A binder for this site on a Bacillales DUF3231 family protein has to cover a long, largely nonpolar surface made of helices and loops. Burying its methionines, small aliphatic residues and aromatic rings can favor binding, but the polar groups scattered among them need new partners once water is displaced.

Target sequence: MTTLEKTHLTATEMGKLWATHVSNTMATCVISHFLKHVDDPEIKKIVEYASGLCGEIIQDIETIFQQADFPIPVGFTDQDVNLEAPRLFEDEFYLHYLQYSGKAGMSIYSVAVPLVTRKDIRDFFIRRLYDTAKLAAMVNDALIQKGALMNAPVIQPPTGVHFVEN

Starting binder sequence: MSDSDDDFEGDEMMYFDLKLDFILKFGKNNSEELKKRIKEIRKDFKEFLKELDEAEENGDDEKFFELLENYLTREYKRLLDLFFEAFR

In silico complex, binder last:
């Protein structure tokens, strides 16, 4: 593997990495506000995990762009959030936000895997898909523990198909 | 009538839709004005993604980069601003 191969990005690779950077910097702005106000220690651990994951994703993407001699996206910064704003949410809200954000992130990462050609970029999206699935599991378990997970309707097994007689 | 399930446009739209659906489901300020803005933002983002996809398909690298650099963050900014407005 040579430095020359790491300096090329397909348009699809560049676009997916760029969009992922922007979306994770946006998520960082929101989660930084959550961190100022979260009280429940178990929810705080989950919010901290999500914050760390966003930071790692951002750093990995910036490293890829730097190695390709590509501009680093600006994305969102701490200027895009008012950290002095008062508490807006109950701690349980943070779980719902992270649940939706995890679904959104996994939709991007799972589709990116078959679309990229460089092995290191594909491995990045595979790893971040797994990391986000771990976040989703932590969020789901916390919602269950708090009695806040909305039960989806179960599907009943078929009682039979093509009953001829009884 | 189903759009092509081309790879870039579909998953980025799903990302955006999930964020907008969250605002609709959990937002405290669910006025008709907010709902109208959500529809406009969703429509505009879909149009942006079509423009991005066309630039990629045509091999217009300068336009593809220009769209990402100059406009993608603006679209996400509308989403971020709406998020904090809906819960204020």
């Amino acid at each position: 593997m040579t430095t020359l191969e790491k300096t090329h990005l397909t348009a699809t690779e560049m676009g997916k990495l760029w969009a992922t950077h922007v979306s994770n910097t946006m998520a960082t702005c929101v989660i930084s506000h959550f961190l100022k106000h979260v009280d429940d220690p178990e929810i705080k651990k989950i919010v901290e995990y999500a914050s760390g994951l966003c930071g790692e994703i951002i750093q990995d993407i910036e490293t890829i762009f730097q190695q390709a001699d590509f501009p680093i996206p600006v994305g969102f910064t701490d200027q895009d959030v008012n950290l002095e704003a008062p508490r807006l949410f109950e701690d349980e809200f943070y779980l719902h936000y992270l649940q939706y954000s995890g679904k959104a992130g996994m939709s991007i990462y799972s589709v990116a895997v078959p679309l990229v050609t460089r092995k290191d970029i594909r491995d990045f999206f595979i790893r971040r898909l797994y990391d986000t699935a771990k976040l989703a599991a932590m969020v789901n378990d916390a919602l269950i523990q708090k009695g806040a997970l909305m039960n989806a309707p179960v599907i009943q097994p078929p009682t039979g198909v093509h009953f001829v007689e009884n | 009538m189903s759009d092509s399930d081309d790879d870039f446009e579909g998953d980025e739209m799903m990302y955006f839709d999930l964020k907008l659906d969250f605002i609709l489901k959990f937002g405290k300020n669910n006025s008709e004005e907010l709902k109208k803005r959500i529809k406009e933002i969703r429509k505009d983002f879909k149009e942006f993604l079509k423009e991005l996809d066309e630039a990629e398909e045509n091999g217009d690298d300068e336009k593809f980069f220009e769209l990402l650099e100059n406009y993608l963050t603006r679209e996400y900014k509308r989403l971020l601003d709406l998020f904090f407005e809906a819960f204020r």

The 88-residue minibinder met the target mainly through its first and third helices. Each variant carried one swap and was compared with the parent sequence, the best design up to that point. All structures and binding changes described here were computed, not observed in experiments.

## Variant 1: L79->K

The binder's L79, on helix 3, packed against the target's M26. Lysine there was predicted to be strongly deleterious. It still touched M26, but the binder's F8 lost contact with the target's G15 and K16. A charged group was probably a poor neighbor for the nonpolar methionine.

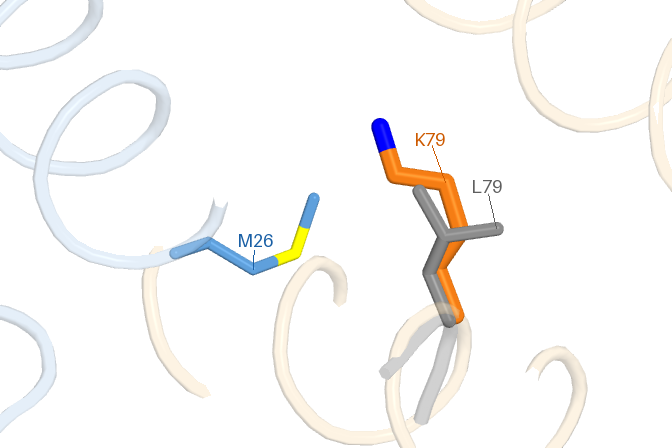
L79->K beside the target's M26, with the old side chain gray, the new one orange and target residues blue. The close-ups each come from a single predicted structure, whose polar contacts are dashed; some don't hold up in repeat predictions, and the text doesn't count them.

## Variant 2: F22->K

On helix 1, the binder's F22 sat among the target's aromatic F93, H96, Y97 and Y100. With lysine, predicted binding was far weaker. The complex had no reliable arrangement, so new contacts could not be assigned. A flexible, charged chain presumably could not replace a flat ring in this cluster.

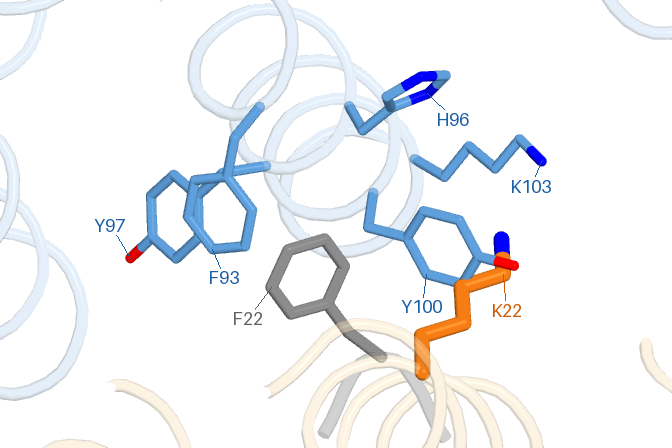
F22->K, laid onto the parent's pose, with the target's F93, H96, Y97, Y100 and K103.

## Variant 3: F8->Y

The binder's F8, early in helix 1, lay against the target's G15 and K16. Adding a hydroxyl was predicted to be neutral, and F8 was retained. The tyrosine made no consistent contact with the target, suggesting that the original ring's packing contributed little.

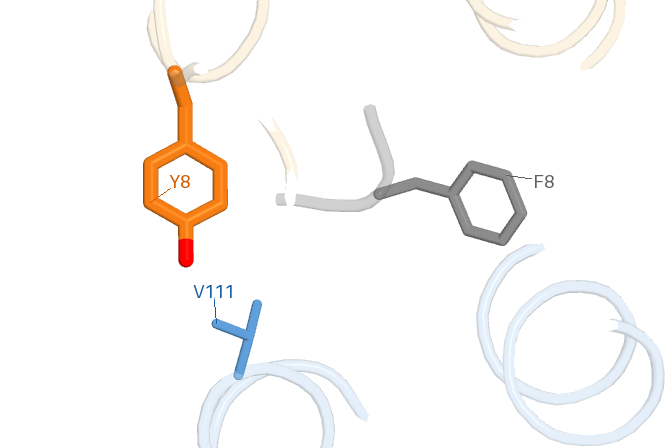
F8->Y, with the old binder laid onto the new pose, near the target's V111.

## Variant 4: K25->E

K25, on the binder's helix 1, only grazed the target's Y100 and M150. Reversing its charge left predicted binding about the same, and the swap was not kept. Glutamate was just as peripheral, which probably explained why the charge mattered so little.

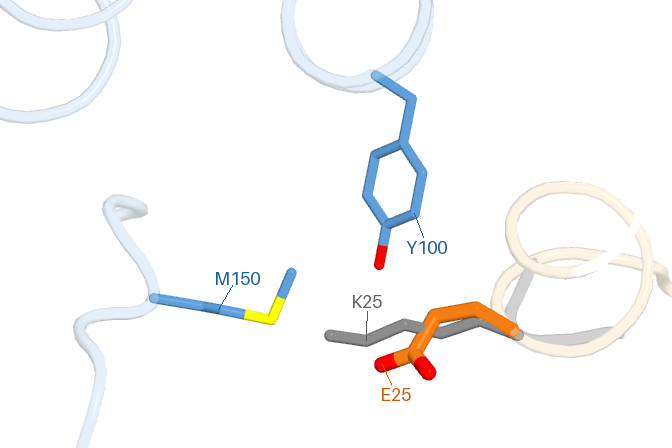
K25->E with the target's Y100 and M150.

## Variant 5: E56->D

From helix 2, the binder's E56 packed against the target's T12 and hydrogen-bonded to its side chain and backbone. The aspartate variant was predicted to bind worse. The shorter side chain lost those bonds and only brushed the target's A11 and T12, perhaps leaving a negative charge near the interface without a partner.

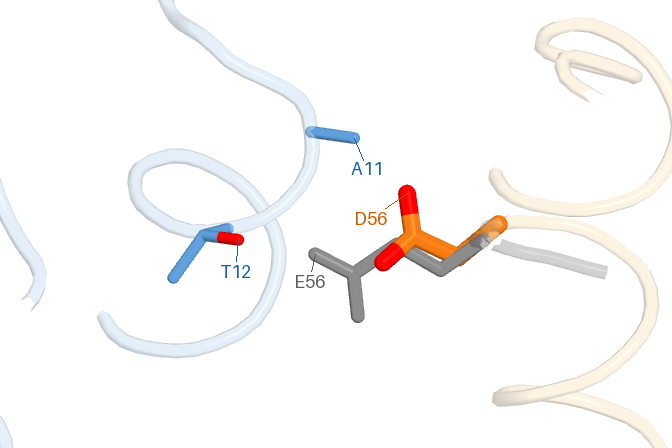
E56->D with the target's A11 and T12.

## Variant 6: Y15->F

The binder's Y15, on helix 1, contacted the target's S23, A104 and I108. Removing its hydroxyl was predicted to be deleterious. Phenylalanine kept the same neighbors, and the binder's K25 even gained a hydrogen bond to the target's Y100, so the contacts did not explain the loss.

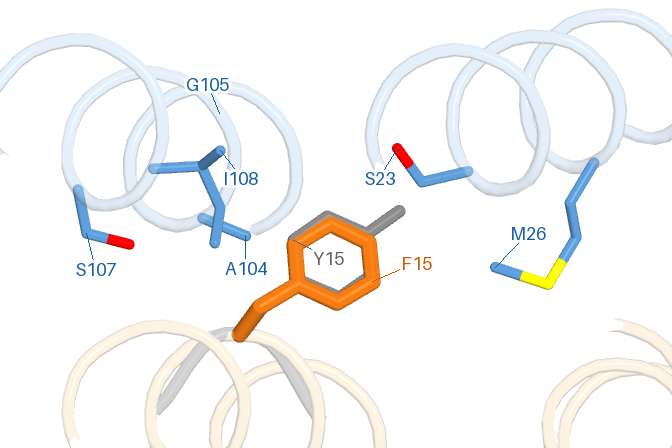
Y15->F among the target's S23, M26, A104, G105, S107 and I108.

## Variant 7: K28->L

K28, in a binder loop, made only glancing contact with the target's L88. Leucine was predicted to be neutral and was not adopted. It found no lasting contact, so the position probably lay too far out for a nonpolar side chain to help.

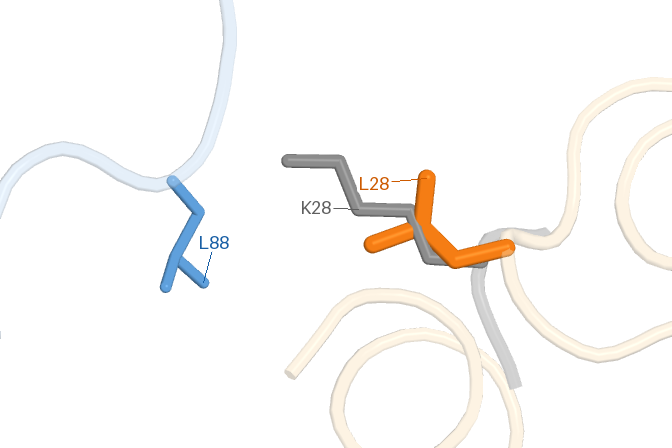
K28->L near the target's L88.

## Variant 8: K77->M

On helix 3, the binder's K77 rested against F76 in a target loop. Methionine made predicted binding much weaker. The modelled placement of the binder was too uncertain to interpret. Since methionine resembles lysine's nonpolar stem, the missing positive charge was one possible cause.

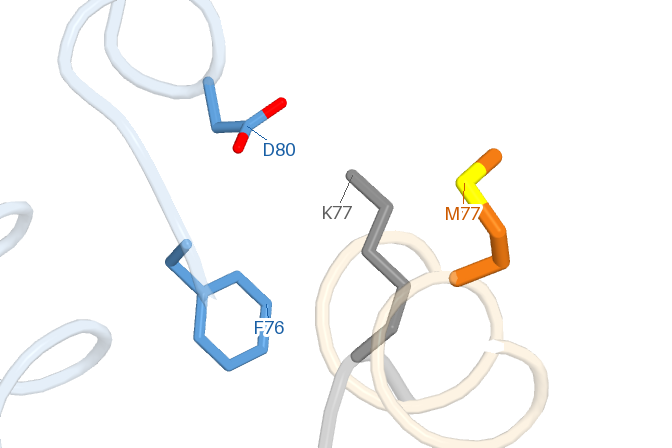
K77->M with the target's F76 and D80.

## Variant 9: K77->S

The same binder lysine, packed against the target's F76, was next replaced by serine. This variant was predicted to bind far worse. Serine still touched F76, but the binder's D11 and E12 came away from the target's I108. Both swaps here removed a charge that may have complemented the target's nearby D80, although no salt bridge was seen.

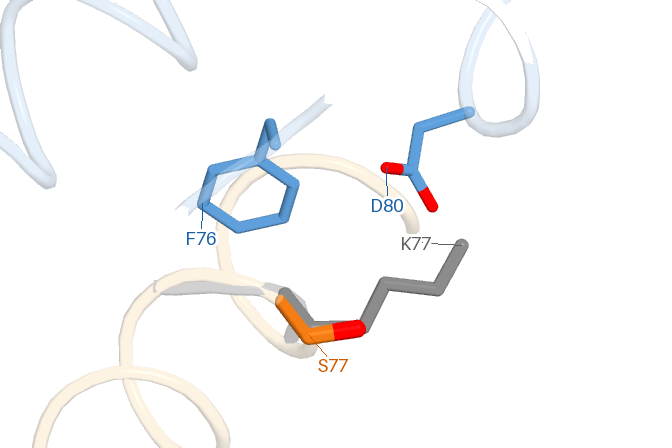
K77->S with the target's F76 and D80.

## Variant 10: F65->I

The binder's F65, on helix 3, touched the target's M14, W18 and P71. Predicted binding was essentially unchanged with isoleucine, and F65 stayed. The smaller side chain reached only M14, suggesting that the ring's other contacts were dispensable.

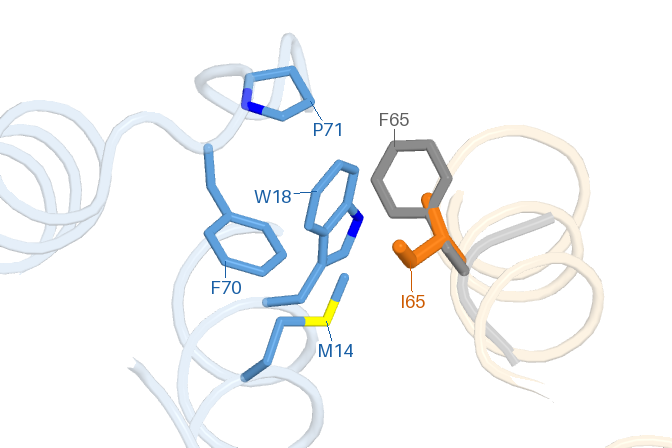
F65->I with the target's M14, W18, F70 and P71.

## Variant 11: E56->N

The binder's E56, hydrogen-bonded to the target's T12, was this time replaced by asparagine. The swap was predicted to be beneficial and entered the parent sequence. Like aspartate, asparagine only skimmed the target's A11 and T12, so the hydrogen bonds were not essential. The two are similar in size, which pointed to removal of the negative charge as the likely advantage. Elsewhere, the binder's F8 and T73 gained contact with the target's T12 and G75, respectively, while packing against the target's I108 decreased.

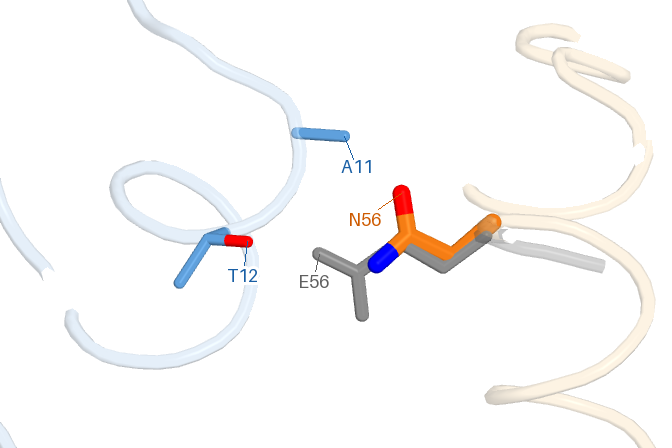
E56->N with the target's A11 and T12.

## Variant 12: F26->Y

F26, on the binder's helix 1, packed against the target's H96 and Y100. Tyrosine was predicted to be neutral, so the parent sequence stood. It preserved that packing and added a hydrogen bond to H96, which may only have repaid the cost of taking the hydroxyl out of water.

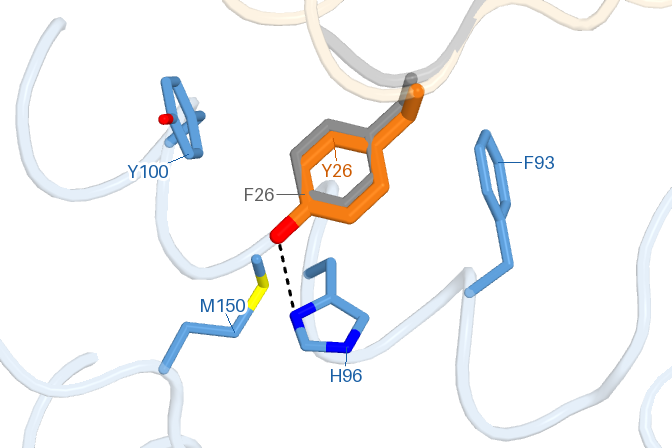
F26->Y with the target's F93, H96, Y100 and M150.

## Variant 13: F26->L

Leucine then replaced the binder's F26 ring against the target's H96 and Y100. Predicted binding was much weaker. Leucine kept H96 but lost Y100, suggesting that an aliphatic side chain could not span these rings as an aromatic one did.

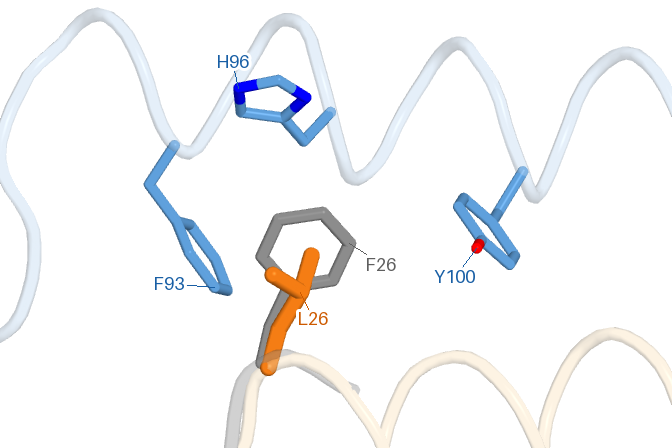
F26->L with the target's F93, H96 and Y100.

## Variant 14: F26->I

Isoleucine was also tried in place of the binder's F26, beside the target's H96 and Y100. It was predicted to be deleterious. It touched the target's F93 and Y100 but gave up H96. Across these swaps, a flat ring appeared to matter more than nonpolar character alone.

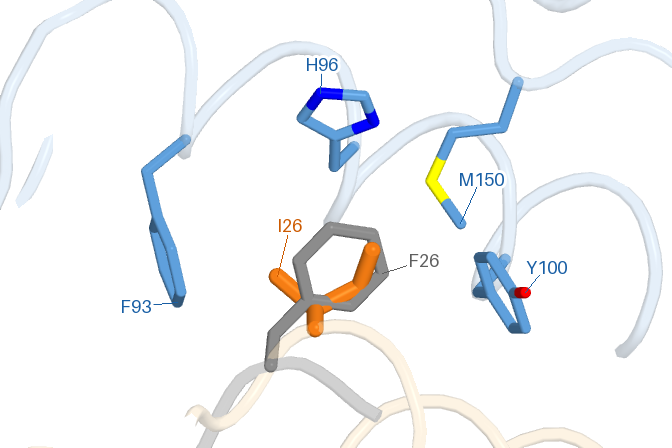
F26->I with the target's F93, H96, Y100 and M150.

## Variant 15: F64->Y

The binder's F64, on helix 3, lay over the target's A11, M14 and G15. The tyrosine variant was predicted to bind far worse. It kept those neighbors and hydrogen-bonded to the A11 backbone, but the binder's F8 and T73 lost their recently gained contacts. Fitting a hydroxyl so close to the target's backbone may have shifted the binder.

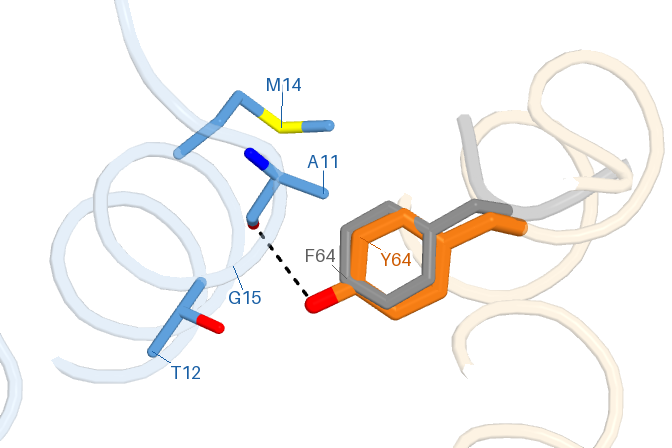
F64->Y with the target's A11, T12, M14 and G15.

## Variant 16: L79->Q

The binder's L79, packed against the target's M26, was changed to uncharged, polar glutamine. Predicted binding was weaker. Glutamine scarcely reached M26, and the binder's F84 lost the target's V30. Together with the lysine result, this suggested that the position needed a nonpolar side chain.

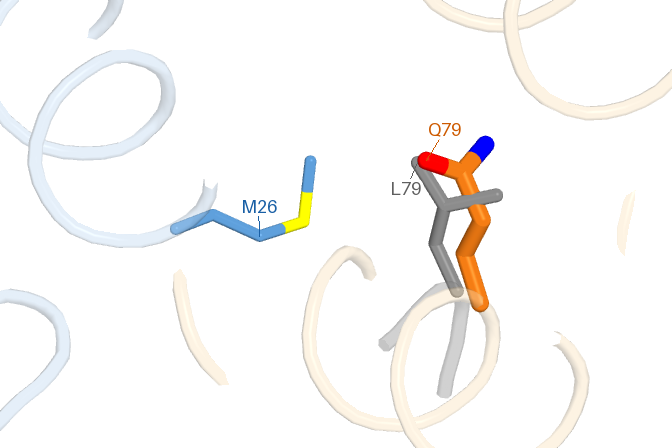
L79->Q beside the target's M26.

## Variant 17: T73->I

T73, on the binder's helix 3, touched the target's loop residues G75 and F76. With isoleucine the design was predicted to bind better, and it became the parent sequence. The position's partners were unchanged. Isoleucine keeps threonine's branched shape but has a nonpolar group in place of the hydroxyl, which probably suited the target's phenyl ring.

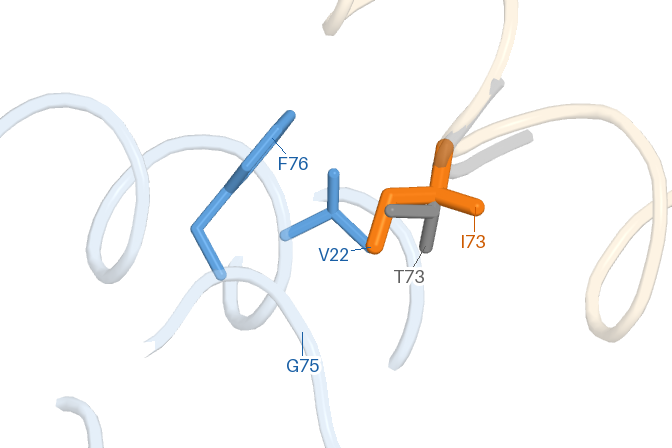
T73->I with the target's V22, G75 and F76.

## Variant 18: Y76->F

The binder's Y76, on helix 3, packed against the target's V22, S23, M26 and F76. Removing the hydroxyl was predicted to be neutral, and tyrosine was retained. Phenylalanine made the same contacts, so the ring probably did most of the work.

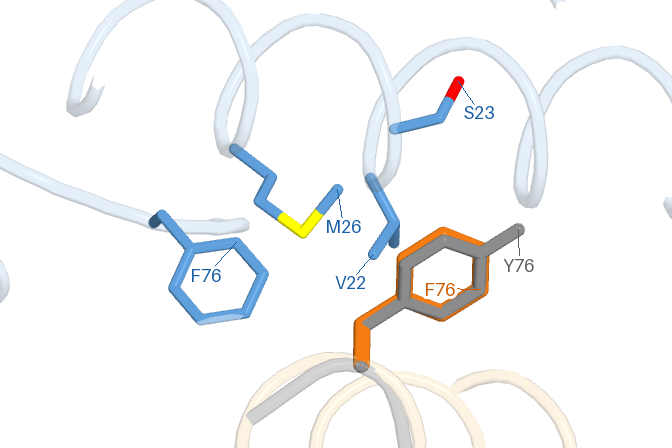
Y76->F with the target's V22, S23, M26 and F76.

## What the predictions favor

The best design carried E56->N + T73->I. It was predicted to bind better than the starting binder, with a confidently modelled interface.

Final binder sequence: MSDSDDDFEGDEMMYFDLKLDFILKFGKNNSEELKKRIKEIRKDFKEFLKELDEANENGDDEKFFELLENYLIREYKRLLDLFFEAFR

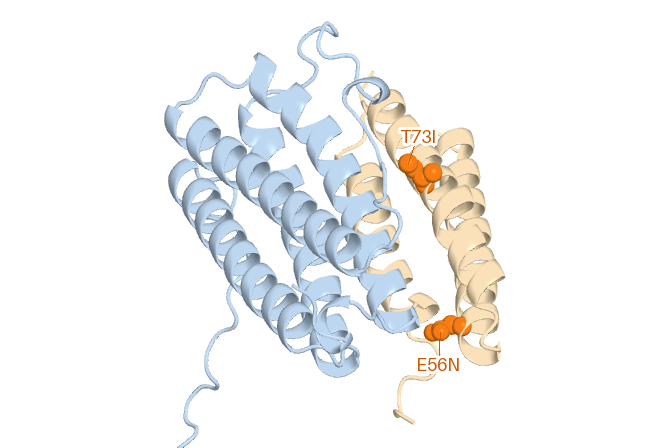
The final complex, with the target pale blue, the binder pale orange and the side chains changed from the start as orange spheres.

On the binder's helix 1, the predictions favored aromatic rings at 22 and 26, against the target's H96 and Y100 cluster, and tyrosine over phenylalanine at 15. On helix 3, they favored phenylalanine at 64 over the target's A11 and G15, leucine at 79 against its M26, and isoleucine at 73 and lysine at 77 beside its F76. Either ring served at binder position 76, while position 56 on helix 2 did best with an uncharged amide.

Other binder residues contributed to the modelled interface but were never varied. L68, L72, L80, F83, F84 and F87 extended the nonpolar face, D11 and E12 formed salt bridges with the target's K16, and K19 hydrogen-bonded to its Y97 and S101. Binder positions 8, 25, 28 and 65 tolerated the swaps tried, with no predicted gain.

The predictions argued against removing the binder's rings at 22 or 26, placing polar groups at 79, adding a hydroxyl at 64, shortening the acid at 56 or losing the lysine at 77. They favored side chains matched to their surroundings in shape and polarity, and an extra hydrogen bond alone was no assurance of stronger predicted binding.